The starting design is a 67-residue minibinder with a short strand and two helices. It sits against a lipoprotein-releasing system ATP-binding protein from Streptomyces, pairing its strand with one of the target's and laying its first helix across a largely hydrophobic surface. All structures and effects described here come from prediction, not measurement, and real binding may differ.

Target: MARGEVRFEGRLLADLDDEELSELRRERFGFVFQYGELLPELTVEENTALPLRLAGQRKKEAHAAAGEVLGRLGLADLGERRPSQVSGGQSQRIAVARALVHRPAVVFADEPTGSLDSSNATAVLDEFLTLARSQGTAVVLVTHDSEVADRADSRYTMRDGSLSAQVREVS

Starting binder: SINLIIFKGEEMEMALIYLKAKRDNLKAYADYLEKNGKSKRSKETLEHIKAALKETKKRIKELEAAQ

In silico complex, binder last:
Amino acid sequence: MARGEVRFEGRLLADLDDEELSELRRERFGFVFQYGELLPELTVEENTALPLRLAGQRKKEAHAAAGEVLGRLGLADLGERRPSQVSGGQSQRIAVARALVHRPAVVFADEPTGSLDSSNATAVLDEFLTLARSQGTAVVLVTHDSEVADRADSRYTMRDGSLSAQVREVS
Amino acid sequence: SINLIIFKGEEMEMALIYLKAKRDNLKAYADYLEKNGKSKRSKETLEHIKAALKETKKRIKELEAAQ
């Protein structure tokens, strides 16, 4: 079983040069940070729209897409609030919405529930995976926490946006 | 269908892909805040992001040097 073999749309990611990877990351990847990293000067809707705005999409269209994703997460009524006006669990859900607003092929989630209590962590993770599934988005859940890793069904090498199962002893 | 992948940082190729994605996202947010963030809270967020960006760049450099 090949360790570290990751393919995206038929191309081995390790074989892409820096320019090709930069374009891929810009267009096809999303990222969820452990602490959300919402920008405090922006509203919830503005934070969610940010990846589209940074990619050059017009404000009206970017905000419409943000509203749709926020609605899918039950956050439609929070759009005008600022990060200081939402709970930690809501903040992380908004970060999930932001990572998925541009419908990426892959989202990397860096310890996405490490700052939440166990009930919030479970709920946020389930909602994240459900929304990603509905978009066809692959999720790479990155963690150093063995308890989080032990709850995963298995470890996989990502290939063409799809999983390749690896047989591995859980430690 | 959805693809769920658990990565513990045990594969060098995946670790670099993940870290470079993290770097690029952190830089985009830092650049936005430097240009547009005026409040005390925005400056505090910027400092947090800069620290994370510095650590991420260090980890990339270490992994690339280990080849």

Each mutant is compared with the template, the best design up to that point. Mutations are always in the binder.

Q: What is the expected binding outcome of p.Tyr29Glu + p.Thr45Asp? Tyr29 lies against target Phe33, Leu39 and Leu50 and hydrogen-bonds to target Arg98; Thr45 touches target Pro40.

A: Probably greatly diminished binding. No reliable pose emerges. Both mutations put charge against nonpolar surface, which is likely costly.

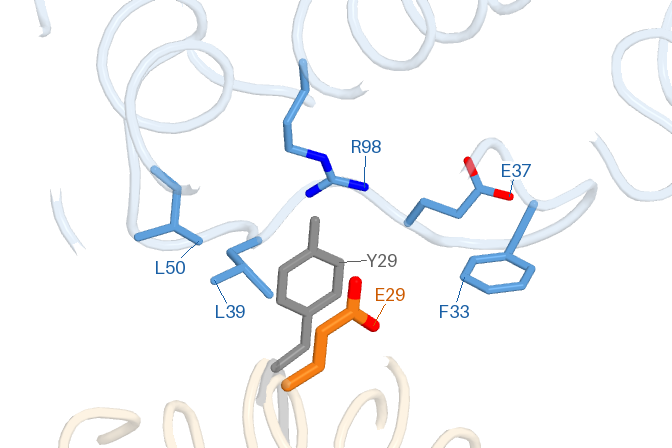
The p.Tyr29Glu site near target Phe33, Leu39, Leu50 and Arg98, with the old side chain gray, the new one orange and target residues blue. The close-ups each come from a single predicted structure, whose polar contacts are dashed; some don't hold up in repeat predictions, and the text doesn't count them.

Q: Is p.Lys20Ala + p.Lys22Glu a predicted gain, loss or neutral change? Lys20 touches target Arg25; Lys22 rests on target Phe31 and salt-bridges to target Asp110.

A: A predicted loss. The binder shifts, with Ala20 still at target Arg25 and Glu22 against target Phe33. Replacing the salt bridge with like charges may be responsible.

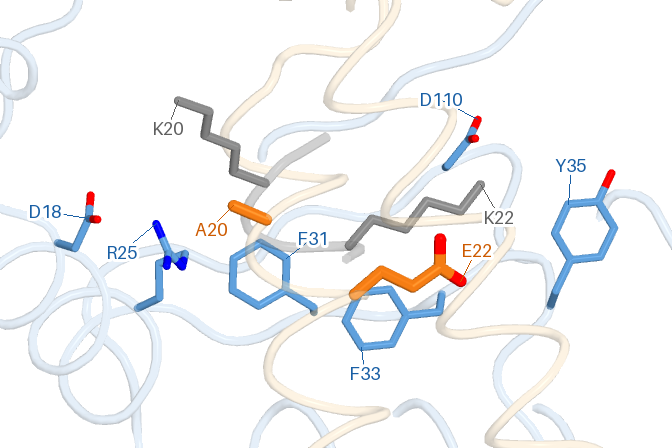
The p.Lys20Ala + p.Lys22Glu sites near target Arg25, Phe33 and Asp110.

Q: Does p.Lys20Tyr + p.Lys22Ala, replacing the same lysines beside target Arg25 and Asp110, gain or lose predicted affinity?

A: It loses much of its predicted affinity, and the model finds no convincing placement. The salt bridge is again removed, though the bulk of Tyr20 could also matter.

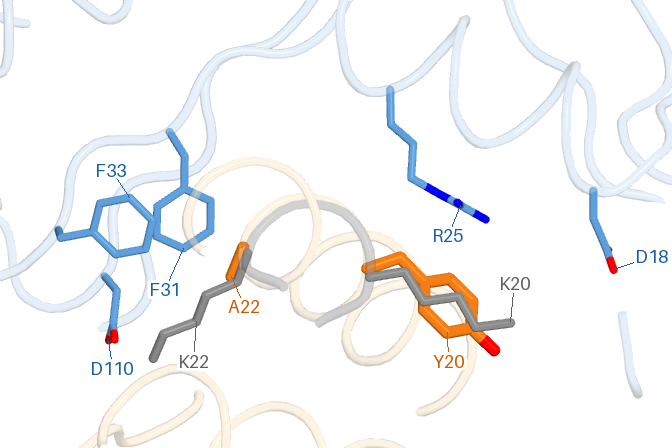
The p.Lys20Tyr + p.Lys22Ala sites near target Arg25, Phe31 and Asp110.

Q: Is p.Ile5Tyr + p.Tyr32Trp expected to increase affinity? Ile5 makes backbone hydrogen bonds with target Val139 and Leu141 and touches target Val140 and Met158; Tyr32 meets target Leu39, Leu42 and Leu50.

A: Yes, an increase is expected, and this becomes the template. Tyr5 now lies against target Glu5, while Trp32 covers target Leu39, Glu41 and Leu42. Binder Glu11 loses contact with target Gly4. The larger rings may bury more surface, but their contributions cannot be separated.

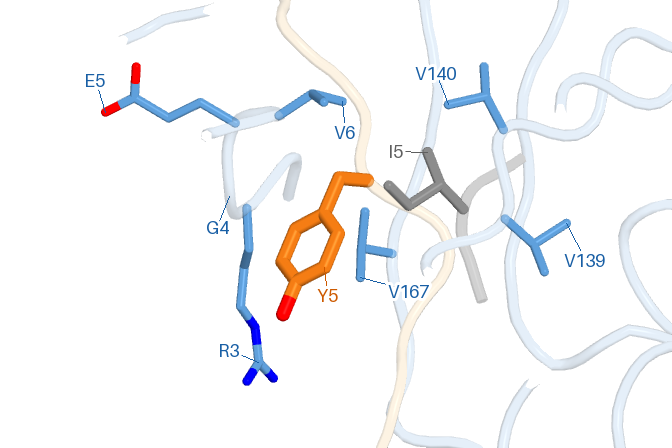
The p.Ile5Tyr site near target Glu5, Val139 and Val140.

Q: What binding outcome is expected for p.Glu11Gln + p.Met12Thr? Neither residue has a lasting target contact in the new template.

A: Probably much weaker binding. The pose moves, yet neither replacement engages the target, so contacts leave this unexplained.

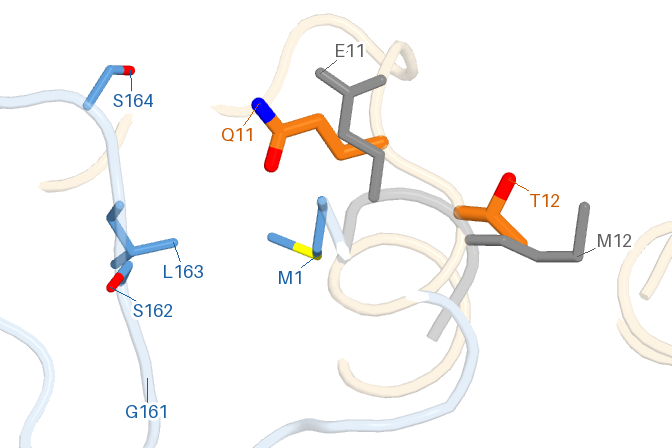
The p.Glu11Gln + p.Met12Thr sites near target Gly161, Ser162 and Leu163.

Q: How would you label p.Leu4Glu + p.Arg23Ile: gain, loss or neutral? Leu4 nestles against target Val139 and Leu141; Arg23 sits near the like-charged target Arg25.

A: Loss, by prediction. The binder moves and neither new residue holds a contact. Losing hydrophobic strand packing may outweigh any relief from repulsion.

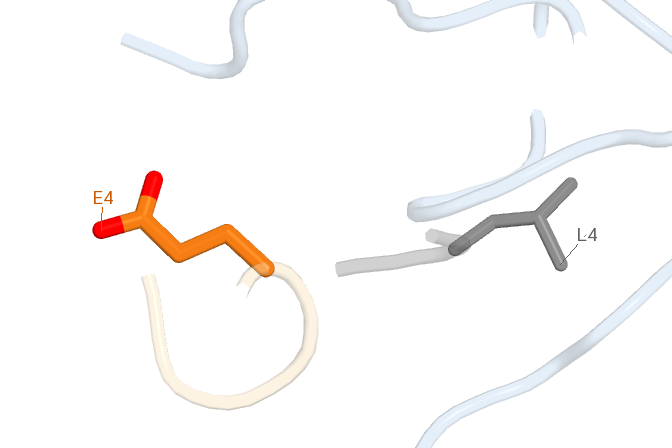
The p.Leu4Glu site, with the old binder overlaid on the new pose and no target residue close enough to show.

Q: Does predicted affinity rise or fall with p.Glu11Gly + p.Ala15Thr? Neither original residue consistently touches the target.

A: It is predicted to fall. The replacements stay unengaged; in a shifted pose, binder Ile2 reaches target Tyr156 and binder Leu4 leaves target Leu141. A looser loop or a helix strained by threonine could contribute.

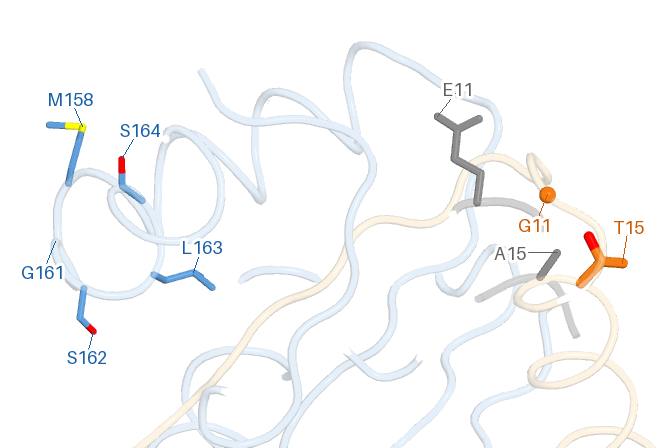
The p.Glu11Gly + p.Ala15Thr sites near target Met158, Gly161 and Leu163.

Q: Should p.Leu33His + p.Ile49Val increase affinity? Leu33 contacts target Leu39, and Ile49 grazes target Glu37.

A: No; a large decrease is expected. His33 touches target Leu39 and Pro40, and Val49 remains peripheral, but binder Ser42 and Thr45 lose their packing on the target's Pro40–Glu41 loop. A polar ring may unsettle this leucine contact.

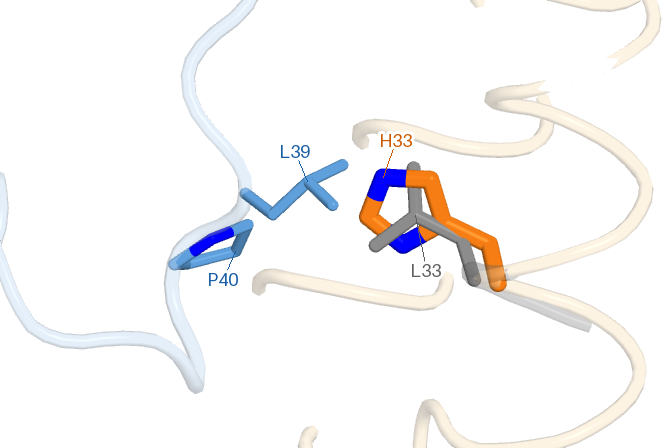
The p.Leu33His site beside target Leu39 and Pro40.

Q: What is the likely effect of p.Ile17Gln + p.Ser39Asn on binding? Ile17 fits against target Leu13, Phe29 and Phe108; Ser39 hydrogen-bonds to target Glu41.

A: Probably sharply diminished binding. The pose shifts. Asn39 keeps the hydrogen bonds, whereas Gln17 only skims the hydrophobic patch, making it the likelier cause.

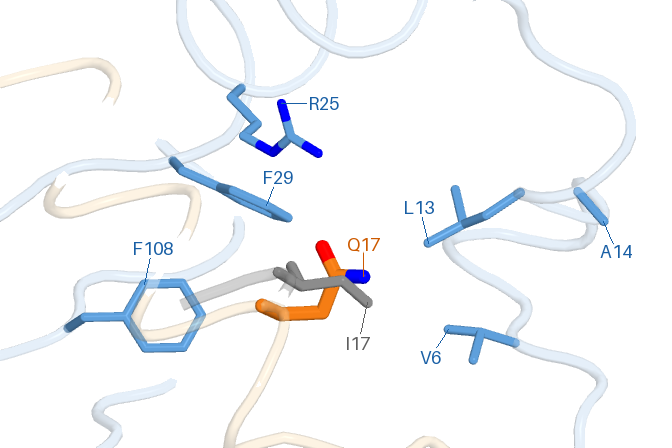
The p.Ile17Gln site near target Leu13, Phe29 and Phe108.

Q: Is p.Glu13Val + p.Ala21Gln a gain, a loss or neutral? Glu13 touches target Ala14; Ala21 faces target Phe31 and Phe108.

A: A predicted loss, despite added contacts. Val13 meets target Gly4 and Val6. Gln21 keeps both phenylalanines, adds target Phe29 and hydrogen-bonds to the target's Arg25 backbone. Burying an amide where alanine fits may cost more than it returns.

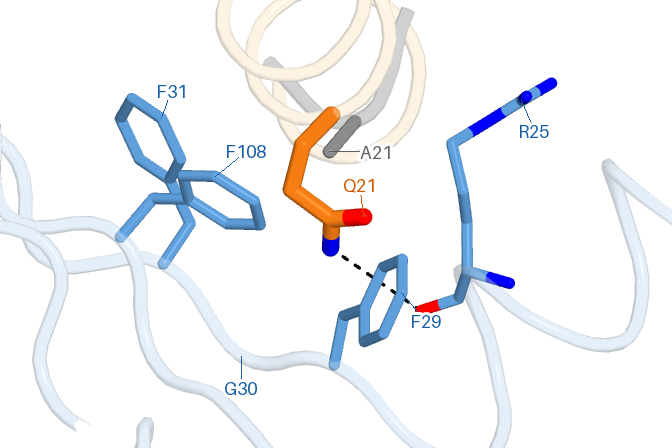
The p.Ala21Gln site near target Arg25, Phe29, Phe31 and Phe108.

Q: Does p.Lys20Glu + p.Arg23Gln gain or lose affinity? In this template Lys20 salt-bridges to target Asp18, and both residues lie near target Arg25.

A: It is expected to lose affinity. Glu20 pairs with target Arg25, Gln23 has no stable partner, and the binder shifts. The new salt bridge may not make up for the old one.

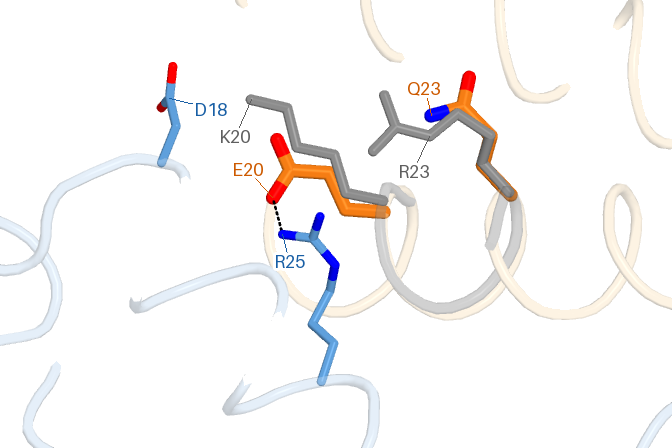
The p.Lys20Glu + p.Arg23Gln sites near target Asp18 and Arg25.

Q: Is p.Ile6Val + p.Phe7Leu expected to strengthen binding? Here Ile6 rests on target Arg155 and Ala165, while Phe7 has no persistent contact.

A: No; a decrease is expected. Val6 only brushes target Tyr156 and Ala165, and Leu7 stays unengaged. Smaller side chains probably pack less fully.

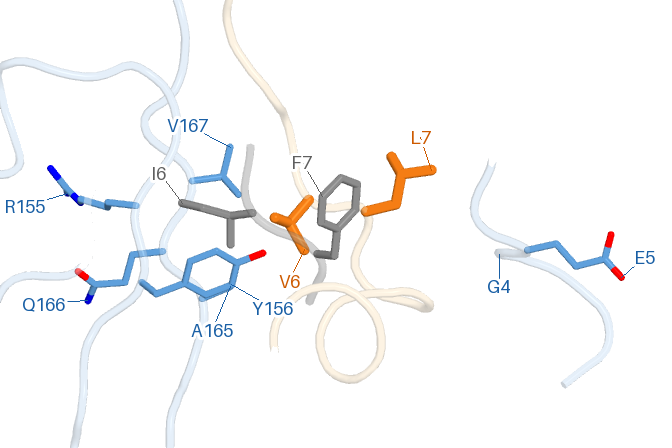
The p.Ile6Val + p.Phe7Leu sites near target Arg155, Tyr156 and Ala165.

Q: What outcome is expected for p.Ala15Trp + p.Lys38Tyr? Ala15 has no regular partner; the Lys38 backbone hydrogen-bonds to target Glu41.

A: Probably greatly reduced binding. Trp15 reaches target Val142, and Tyr38 keeps the bond and leans on target Glu41. However, binder Trp32 and Ser42 stop packing on that glutamate, suggesting that the added bulk displaces existing contacts.

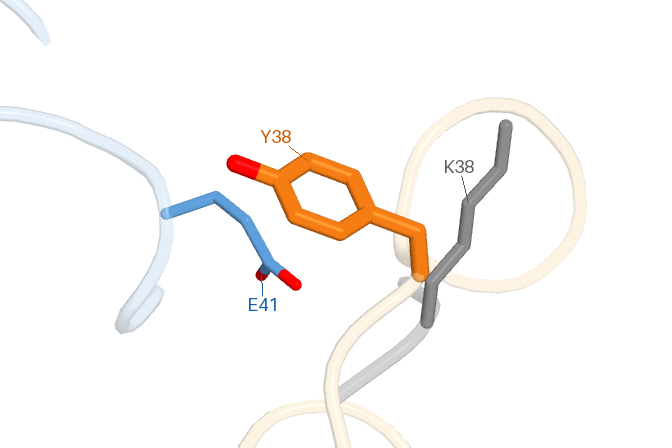
The p.Lys38Tyr site beside target Glu41.

Q: Would you call p.Ile2Leu + p.Phe7Leu a gain, a loss or neutral? Ile2 lies against target Arg133; Phe7 has no settled contact.

A: A loss is predicted. Neither leucine holds on to the target. Isoleucine's shape may matter, though p.Phe7Leu is shared with another weaker mutant.

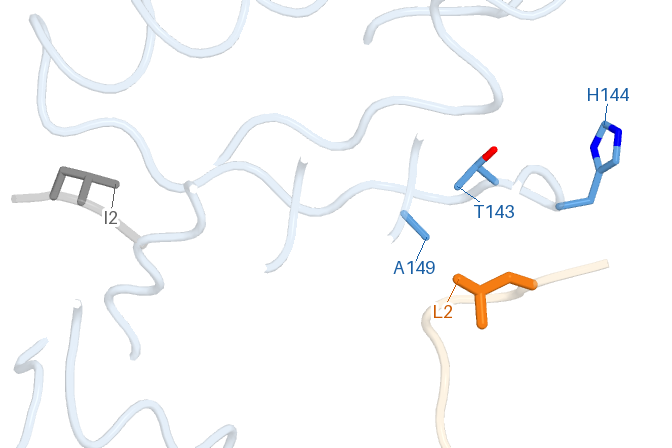
The p.Ile2Leu site near target Thr143, His144 and Ala149, with the old binder overlaid on the new pose.

Q: Does p.Glu10Leu + p.Tyr29Glu raise or lower affinity? Glu10 lacks a stable contact; Tyr29 still engages target Phe33, Leu39, Leu50 and Arg98.

A: It lowers predicted affinity greatly, leaving no trustworthy pose. Both mutants carrying Glu29 behave this way, which points to the tyrosine as an anchor without isolating it.

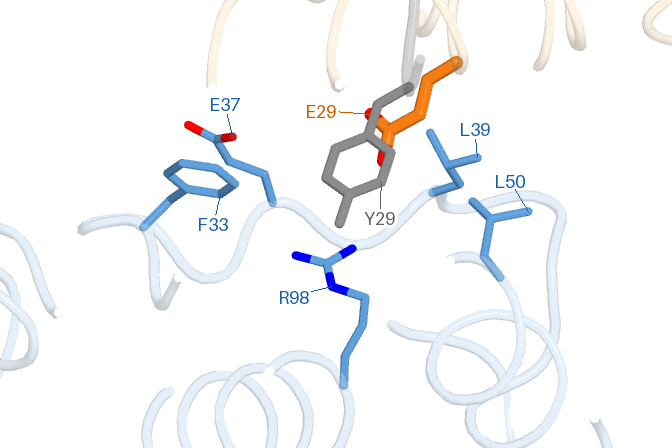
The p.Tyr29Glu site near target Phe33, Leu39, Leu50 and Arg98.

Q: Is an affinity increase expected from p.Tyr5Asn + p.Tyr18Lys? Tyr5 touches target Glu5; Tyr18 lies among target Phe31, Phe108 and Val142 and hydrogen-bonds to target Asp110.

A: No; a steep decrease is expected. The pose shifts and Asn5 disengages. Lys18 salt-bridges to target Asp110 but keeps only Phe108 of its hydrophobic partners. Charge pairing seems a poor substitute for aromatic packing.

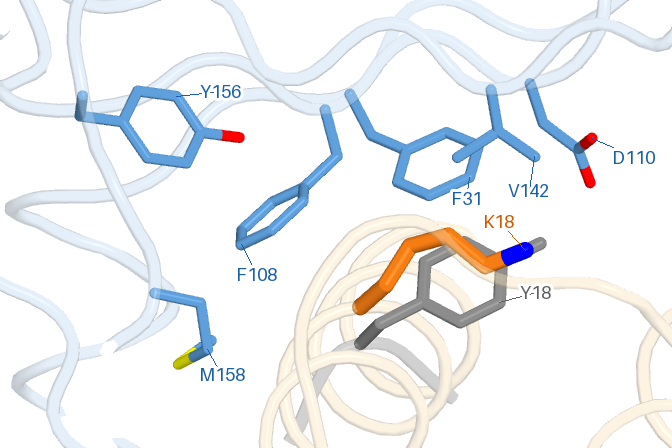
The p.Tyr18Lys site near target Phe31, Phe108, Asp110 and Val142.

Q: What is the expected outcome of p.His48Ile + p.Arg59Tyr? Neither second-helix residue steadily contacts the target in this template.

A: Probably much poorer binding. The replacements make no firm contacts, and binder Leu4 leaves target Leu141. These differences offer no clear explanation.

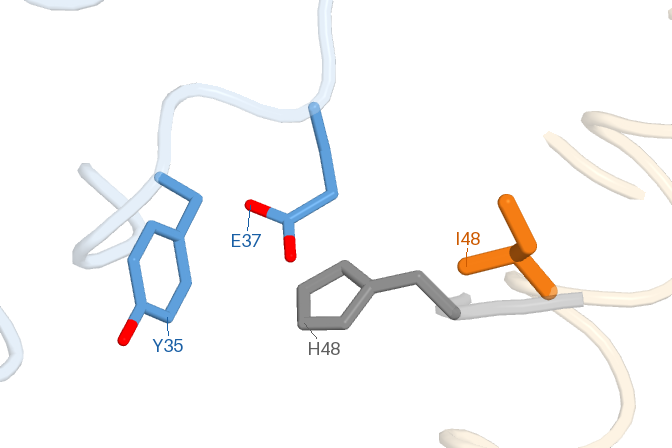
The p.His48Ile site near target Tyr35 and Glu37.

Q: Is p.Glu11Asp + p.Ser42Gly a gain, a loss or neutral? Glu11 has no lasting partner; Ser42 touches and hydrogen-bonds to target Glu41.

A: A predicted gain, and it becomes the template. Asp11 grazes target Gly4, and Gly42 skims target Pro40 and Glu41 without the hydrogen bond. Binder Ile2 gains target Val139 and Tyr156, while binder Leu4 leaves target Leu141. The binder may settle more comfortably, but the contacts single out neither mutation.

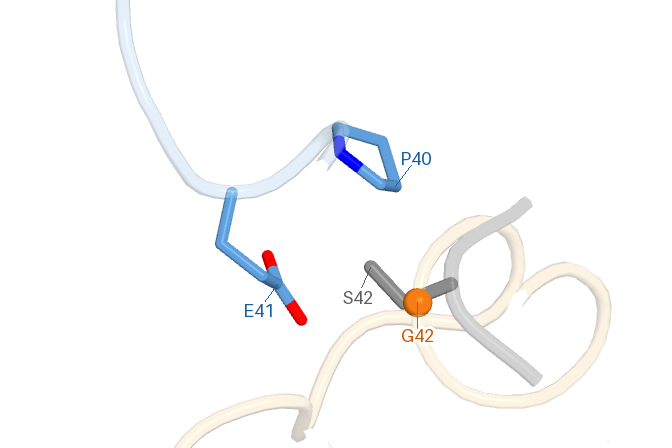
The p.Ser42Gly site beside target Pro40 and Glu41.

That mutant is the best overall. It carries p.Ile5Tyr + p.Glu11Asp + p.Tyr32Trp + p.Ser42Gly and is predicted to bind far better than the start, with a confidently modelled interface.

Final binder: SINLYIFKGEDMEMALIYLKAKRDNLKAYADWLEKNGKSKRGKETLEHIKAALKETKKRIKELEAAQ

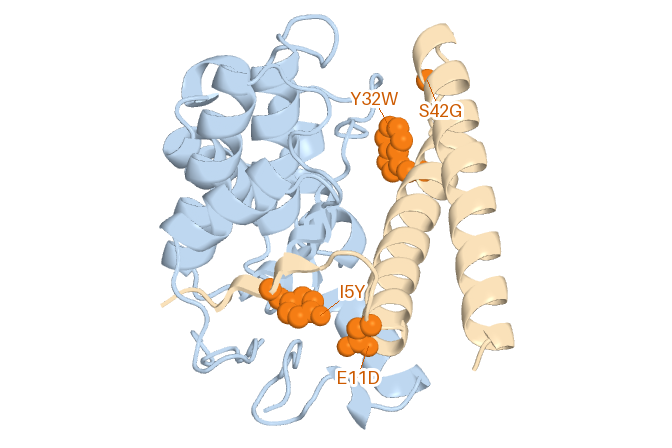
The final complex, with the target pale blue, the binder pale orange and the side chains that differ from the start as orange spheres.

Because every mutation came paired with another, the lessons for single positions are inferences. The predictions favor a binder strand with hydrophobic Ile2, Leu4 and Ile6. In the final model, the backbones of binder Asn3, Tyr5 and Phe7 pair with the target strand from Val139 to Thr143.

Along the binder's first helix, they favor nonpolar Ile17 and small Ala21 against target Phe108, Tyr18 and Lys22 at target Asp110, and Lys20 retained. Binder Tyr29 supplies both a ring for the target's hydrophobic patch and a hydroxyl for target Arg98. Beside it, binder Trp32 and Leu33 cover target Leu39, while the binder's loop at positions 38 and 39 hydrogen-bonds to target Glu41. An acidic residue at binder position 11 and glycine at 42 fit the best design, for less certain reasons.

The predictions disfavor polar or charged replacements at the hydrophobic contacts, removal of the Lys22 salt bridge, and extra bulk at binder positions 15, 21 and 38. A new contact seems of little use when it disturbs the packing already there.